Q: The target is the bacterial UPF0102 protein DXA10_02605: MTTKEIGDFGEKAAEDYLVEMDYLILERNYRLKFGEIDIIAAKDGGLVFVEVKTRKSNLFGEPSEYVDRKKQERVKKAAMVYADVENTDMRFDVIEVFYEEKNGELFLVKVNHIENAF

The starting nanobody, numbered sequentially, is: QLQLVETGGGLVKPGGSLRLSCVVSGFSIRYSFMAWVRQAPGKELEWVSSIVAILGKIYYEDSVKGRFTISTDNAKNTLYLQMSSLKPEDTAVYYCARLRGRYPRSVGGIDHWGQGTQVTVSS

A: Every structure and outcome here is computed, and none is measured.

Q: The start has no reliable pose, so the contacts of binder R102, in CDR3, are unknown. Does R102S compromise recognition of the target?

A: Yes, predicted recognition suffers. The serine variant has no reliable pose either, so contacts cannot explain why. The start remains the reference.

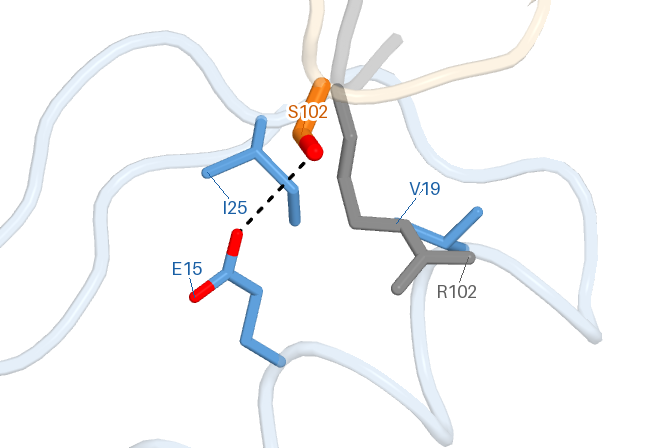
R102S near target E15, V19 and I25, with the old binder laid onto the new pose (old side chain gray, new orange, target residues blue). In every panel, a dashed line is a polar contact in that particular model; the text goes by what most predictions agree on, which may be fewer bonds.

Q: Binder L55, in CDR2, also has no assignable contacts. What does L55K do to predicted binding?

A: Nothing. K55 is modelled with a hydrogen bond to the backbone of target I25, but the variant fares about the same and is not kept.

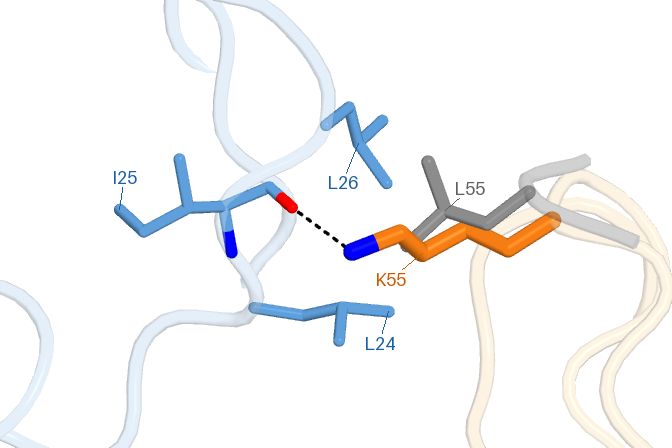
L55K beside target L24, I25 and L26.

Q: The placement of binder I54, next door, is just as uncertain. Would I regret ordering I54R?

A: No, predicted binding improves greatly, and this becomes the reference. R54 lies against target Y82 and forms a salt bridge with target D84. A long, positive side chain probably helps fix the pose by pairing with an acid, which isoleucine cannot do.

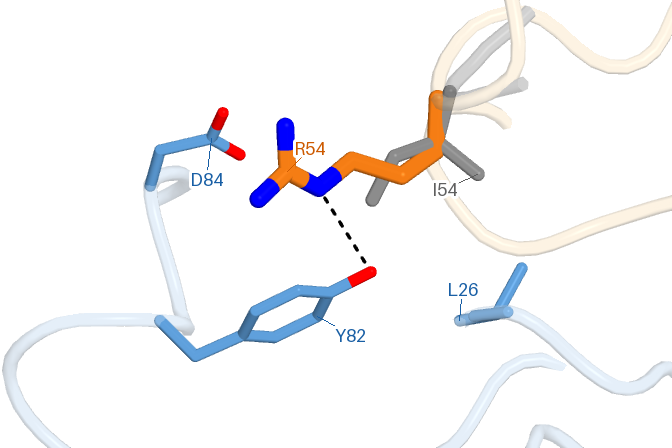
I54R with target L26, Y82 and D84.

Q: Binder Y31, in CDR1, now touches target L26, L47, V85 and T88, and hydrogen-bonds to D84 and the backbone of D84 and V85. Does Y31W give the target a stronger partner than the reference?

A: No, a far weaker one is predicted. W31 still meets target L26, L47 and T88 and adds Y82, but its hydrogen bonds are gone. Binder R54 switches from target D84 to E27, and binder R98 loses its salt bridge to target D44. The larger ring may not fit without displacing its neighbours, and Y31 stays.

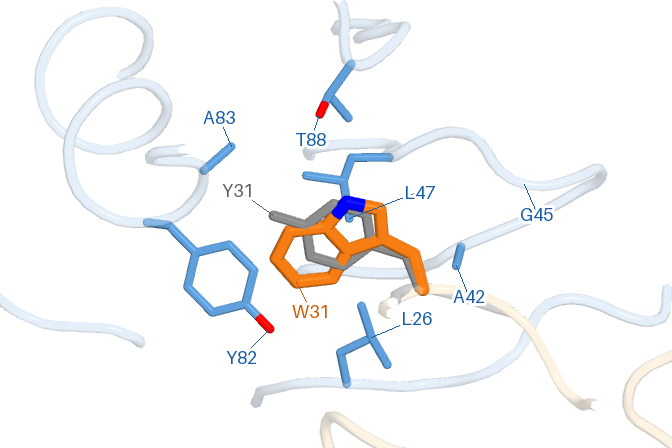
Y31W among target L26, L47, Y82 and T88.

Q: Binder R54 contacts target Y82 and D84. Is it true that R54E would leave binding unaffected?

A: No, binding is expected to drop, so R54 stays. E54 touches target L26 and hydrogen-bonds to Y82, but the salt bridge disappears, as does the one between binder R30 and target D84. Repulsion between the new acid and D84 is a likely cause.

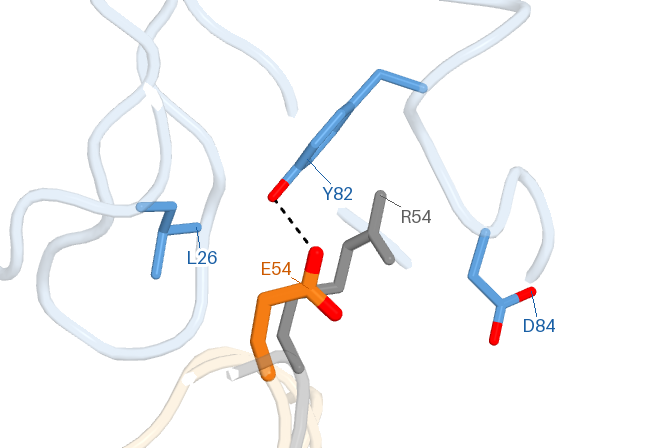
R54E with target L26, Y82 and D84.

Q: Back to binder Y31, which spans target L26, L47 and the D84 loop. Rate Y31I: helps, hurts, or neutral?

A: Neutral in the predictions, so the reference stands. I31 nestles against target L26, A42, G46, L47 and E86, and this packing may offset the lost hydrogen bonds. Binder R54 again switches to target E27, which suggests that tryptophan's problem is more its bulk than that switch or the missing bonds.

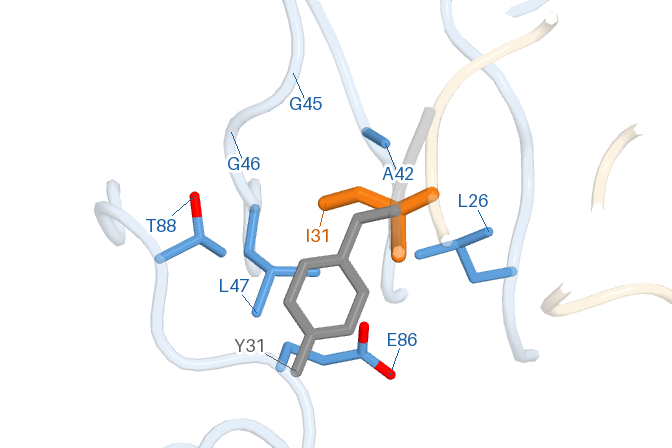
Y31I among target L26, A42, G46, L47 and E86.

Q: In CDR1, binder F27 rests on target G45, and binder F33 only grazes target L24. Does F27R+F33W compromise recognition?

A: No, predicted recognition improves, and both mutations join the reference. R27 hydrogen-bonds to the backbone of target D44, W33 settles against target L24, and binder R30 adds packing with target D84. Positive charge near an acidic loop and a broader ring on leucine could each help, but their shares cannot be separated.

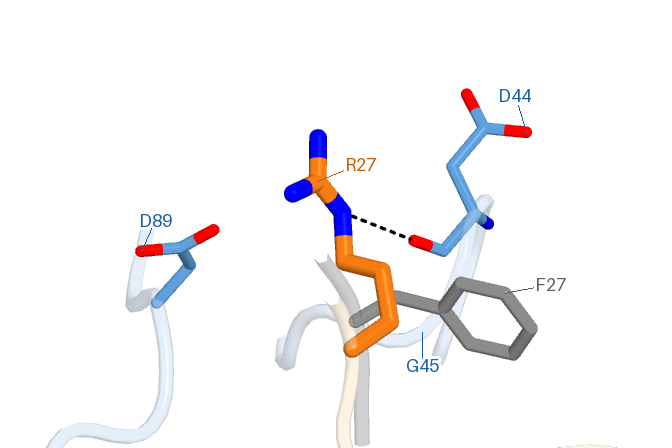
F27R near target D44, G45 and D89.

Q: Binder V52, in CDR2, also sits against target L24. Describe the predicted binding consequence of V52Y.

A: Decline. It is a large one, and V52 stays. With no dependable pose, there are no new contacts to read, though tyrosine may be too big for the space valine fills.

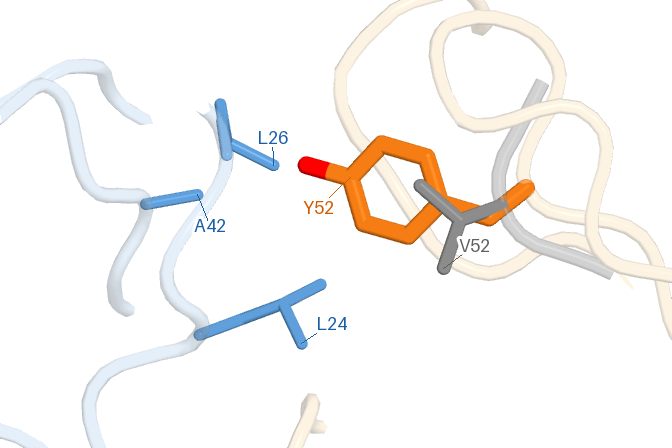
V52Y near target L24, L26 and A42.

Q: Binder R30, in CDR1, lies along target D84 and V85 and forms a salt bridge with D84. Is R30Y something I'd regret ordering?

A: Probably; computed binding gets much worse, so R30 is retained. Y30 finds no lasting contact with the target. Binder R54 also loses its salt bridge to target D84, and binder Y31 its bond to the target V85 backbone. R30 seems to hold several neighbours in place on this loop.

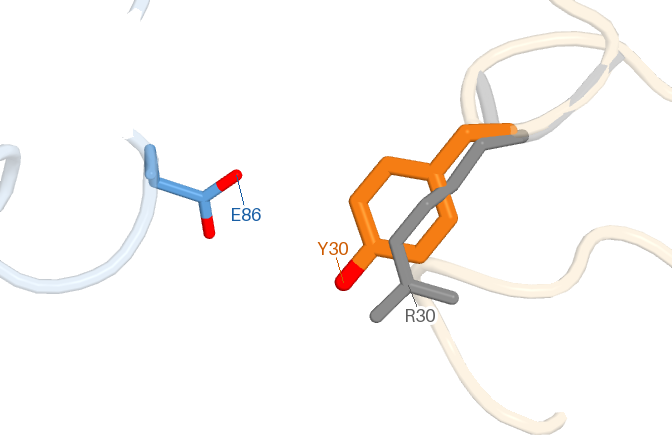
R30Y near target E86, with the old binder laid onto the new pose.

Q: Binder G101, in CDR3, shares a backbone-to-backbone hydrogen bond with target D22. Could you check whether G101P makes a stronger partner than the reference?

A: Yes, it is predicted to be stronger and becomes the reference. P101 gives up that bond but fits against target D22, Y23 and L24. Binder R102 gains a backbone hydrogen bond to target D22, and binder R27 a salt bridge to target D44, although binder W33 leaves target L24 and binder R98 loses some contact with D44. Proline plausibly stiffens the loop in a shape that suits this surface.

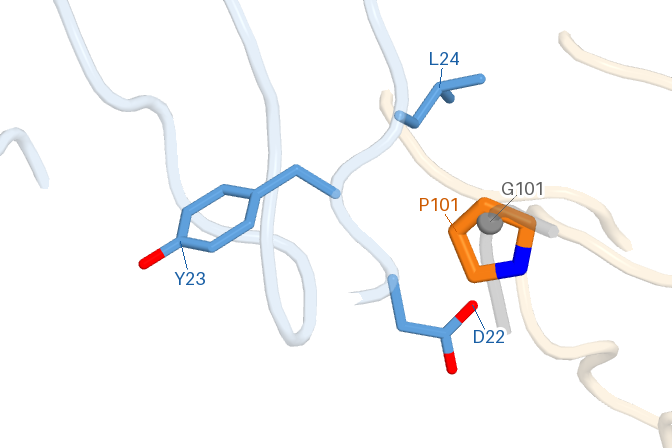
G101P against target D22, Y23 and L24.

Q: Binder R30 and Y31 both hold target D84, and Y31 also covers target L26, L47 and T88. Is it true that R30E+Y31D would leave binding unaffected?

A: No, predicted binding falls steeply, no trustworthy pose remains, and the pair is dropped. Two acids probably repel target D84 while leaving the leucines uncovered, but neither mutation can be blamed alone.

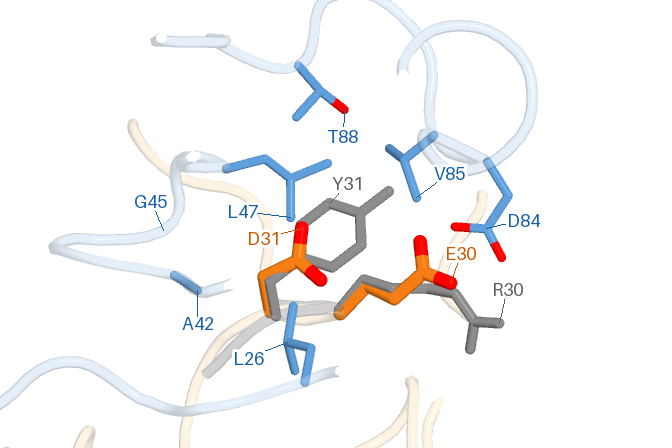
R30E+Y31D laid onto the earlier design's pose, near target L26, L47, D84 and V85.

Q: Binder L55 touches target L26, which binder Y31 also contacts while bonding to the D84 loop. Does Y31I+L55E help, hurt, or make no difference?

A: It hurts predicted binding badly and is not kept. I31 lies against target L26, A42, G45, G46 and L47, and E55 still touches L26, but the salt bridges from binder R27 to target D44 and from binder R30 to target D84 are lost. Since Y31I alone is neutral, suspicion falls on placing an acid against leucine on an already acidic surface. That comparison uses an earlier reference, however, so the combination could be responsible.

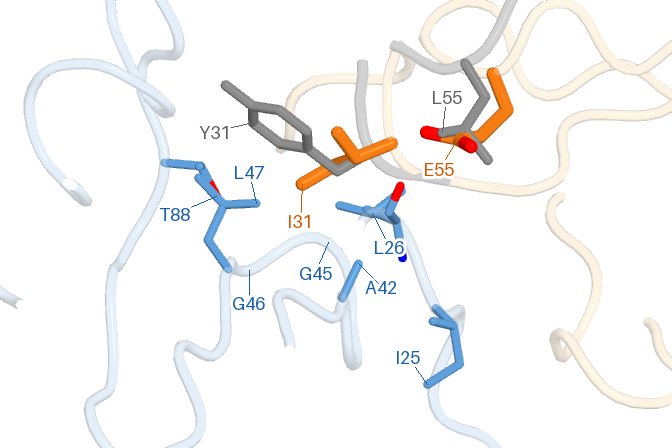
Y31I+L55E with target I25, L26, A42 and L47.

Q: Binder R54 now leans on target Y82 and D84, with a hydrogen bond to the Y82 backbone and a salt bridge to D84. Does R54K compromise recognition?

A: No, modelled recognition is essentially unaffected, and the reference keeps arginine. K54 reproduces all those contacts, suggesting that what matters is a positive charge on a long, flexible side chain.

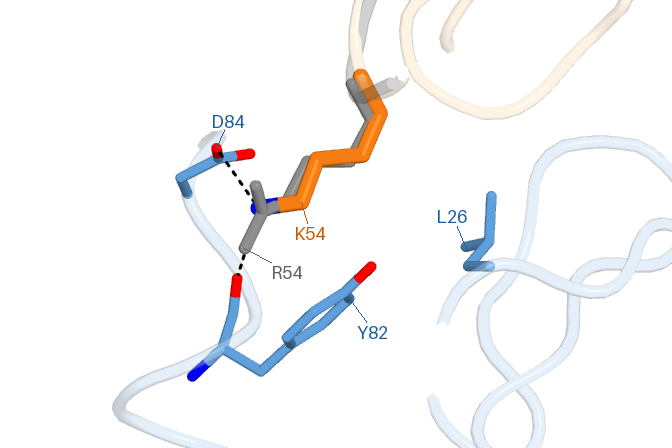
R54K with target L26, Y82 and D84.

Q: R54F replaces that same partner of target Y82 and D84 with an aromatic ring. What is the predicted binding consequence?

A: Decline. The loss is large, so R54 stays. F54 touches target L26 and Y82 but makes neither polar contact, and binder Y31 loses its hydrogen bonds to target D84. Nonpolar packing apparently cannot replace the charge pair.

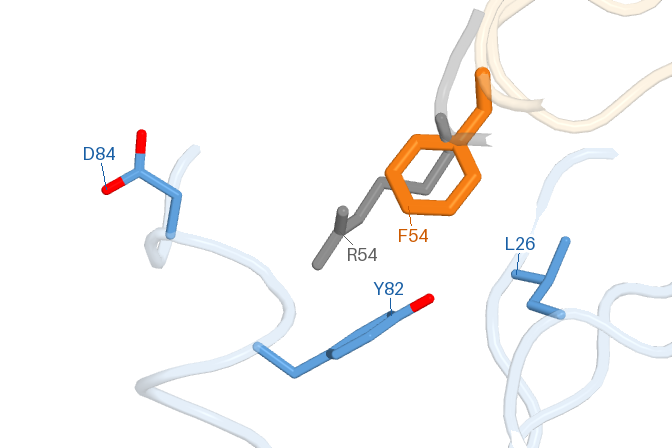
R54F with target L26, Y82 and D84.

Q: Binder S28, in CDR1, just brushes target G45 and V85. Would I regret ordering S28H, binding-wise?

A: Not really; expected binding is about unchanged, and S28 remains. H28 contacts target V85 and T88 and hydrogen-bonds to the backbone of E86 and N87. The contacts do not explain why these additions bring no gain.

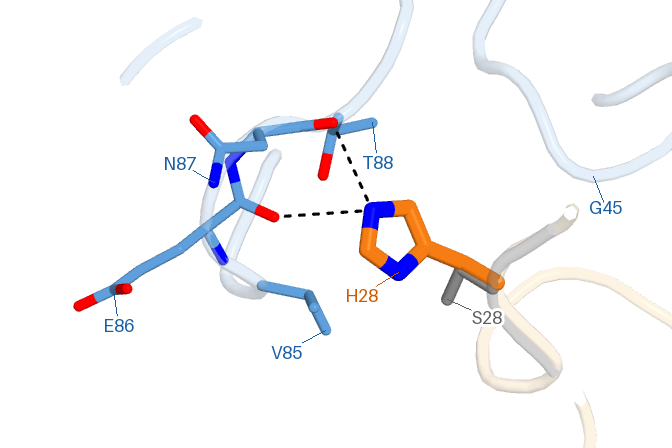
S28H beside target V85, E86, N87 and T88.

Q: Binder P101 rests against target D22, Y23 and L24. Does P101I give the target a stronger partner than the reference?

A: No, a much weaker one by prediction, so proline stays. I101 touches the same residues, yet binder R100 loses its salt bridge to target D22, and binder R54 shifts its contacts with target Y82 and D84. With both glycine and isoleucine faring worse, proline's advantage probably lies in how it shapes the backbone.

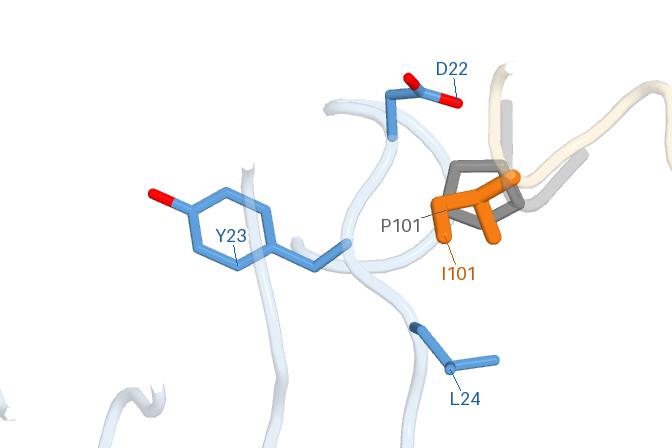
P101I against target D22, Y23 and L24.

Q: Returning to binder R54 and its bonds to target Y82 and D84, is it true that R54Y would leave binding unaffected?

A: No, binding is predicted to drop, and the reference stands. Y54 lies against target L26 and Y82 and hydrogen-bonds to E27 and Y82, but the salt bridge goes, along with binder Y31's bonds to target D84. The hydroxyl may soften the loss relative to phenylalanine without making up for the missing charge.

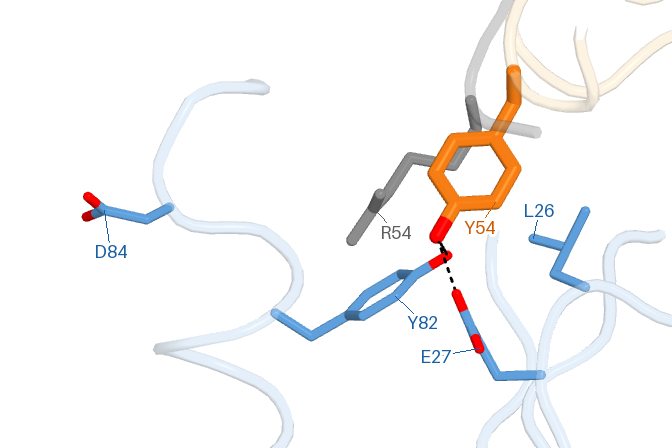
R54Y with target L26, E27, Y82 and D84.

Q: Which design is best overall?

A: The one carrying F27R+F33W+I54R+G101P. It is predicted to bind far better than the start, with a confidently modelled interface. Its sequence is: QLQLVETGGGLVKPGGSLRLSCVVSGRSIRYSWMAWVRQAPGKELEWVSSIVARLGKIYYEDSVKGRFTISTDNAKNTLYLQMSSLKPEDTAVYYCARLRPRYPRSVGGIDHWGQGTQVTVSS

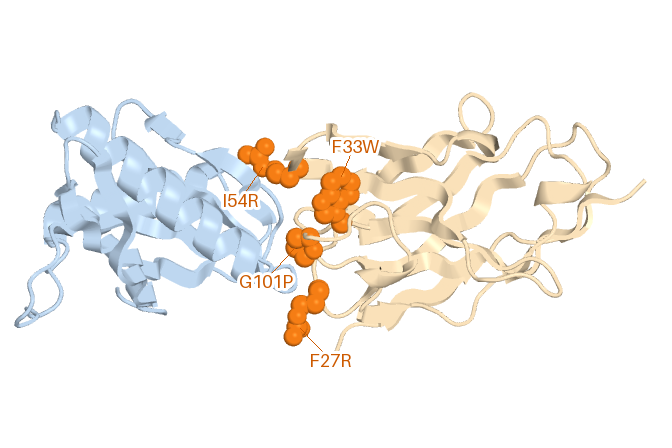
The whole final complex, with the target pale blue, the binder pale orange and the side chains that differ from the start as orange spheres.

Q: What does this target want from a binder?

A: The predictions favor positive side chains around a nonpolar centre. Binder R30 and R54 pair with target D84, binder R27 and R98 with target D44, binder R100 with target D22, and binder R102 with target E20. Lysine serves about as well as arginine at 54.

In the centre, binder V52 and L55 cover target L24 and L26, while binder Y31 links target L26 and L47 to the D84 loop. Isoleucine is tolerated at 31 as a single mutation. Proline is preferred at binder position 101, and W33 is supported only together with R27.

The predictions disfavor larger rings at binder positions 31 and 52, aromatic replacements for the arginines at 30 and 54, isoleucine at 101 and serine at 102. They also argue against new acids facing this acidic surface, since every variant that adds one fares worse.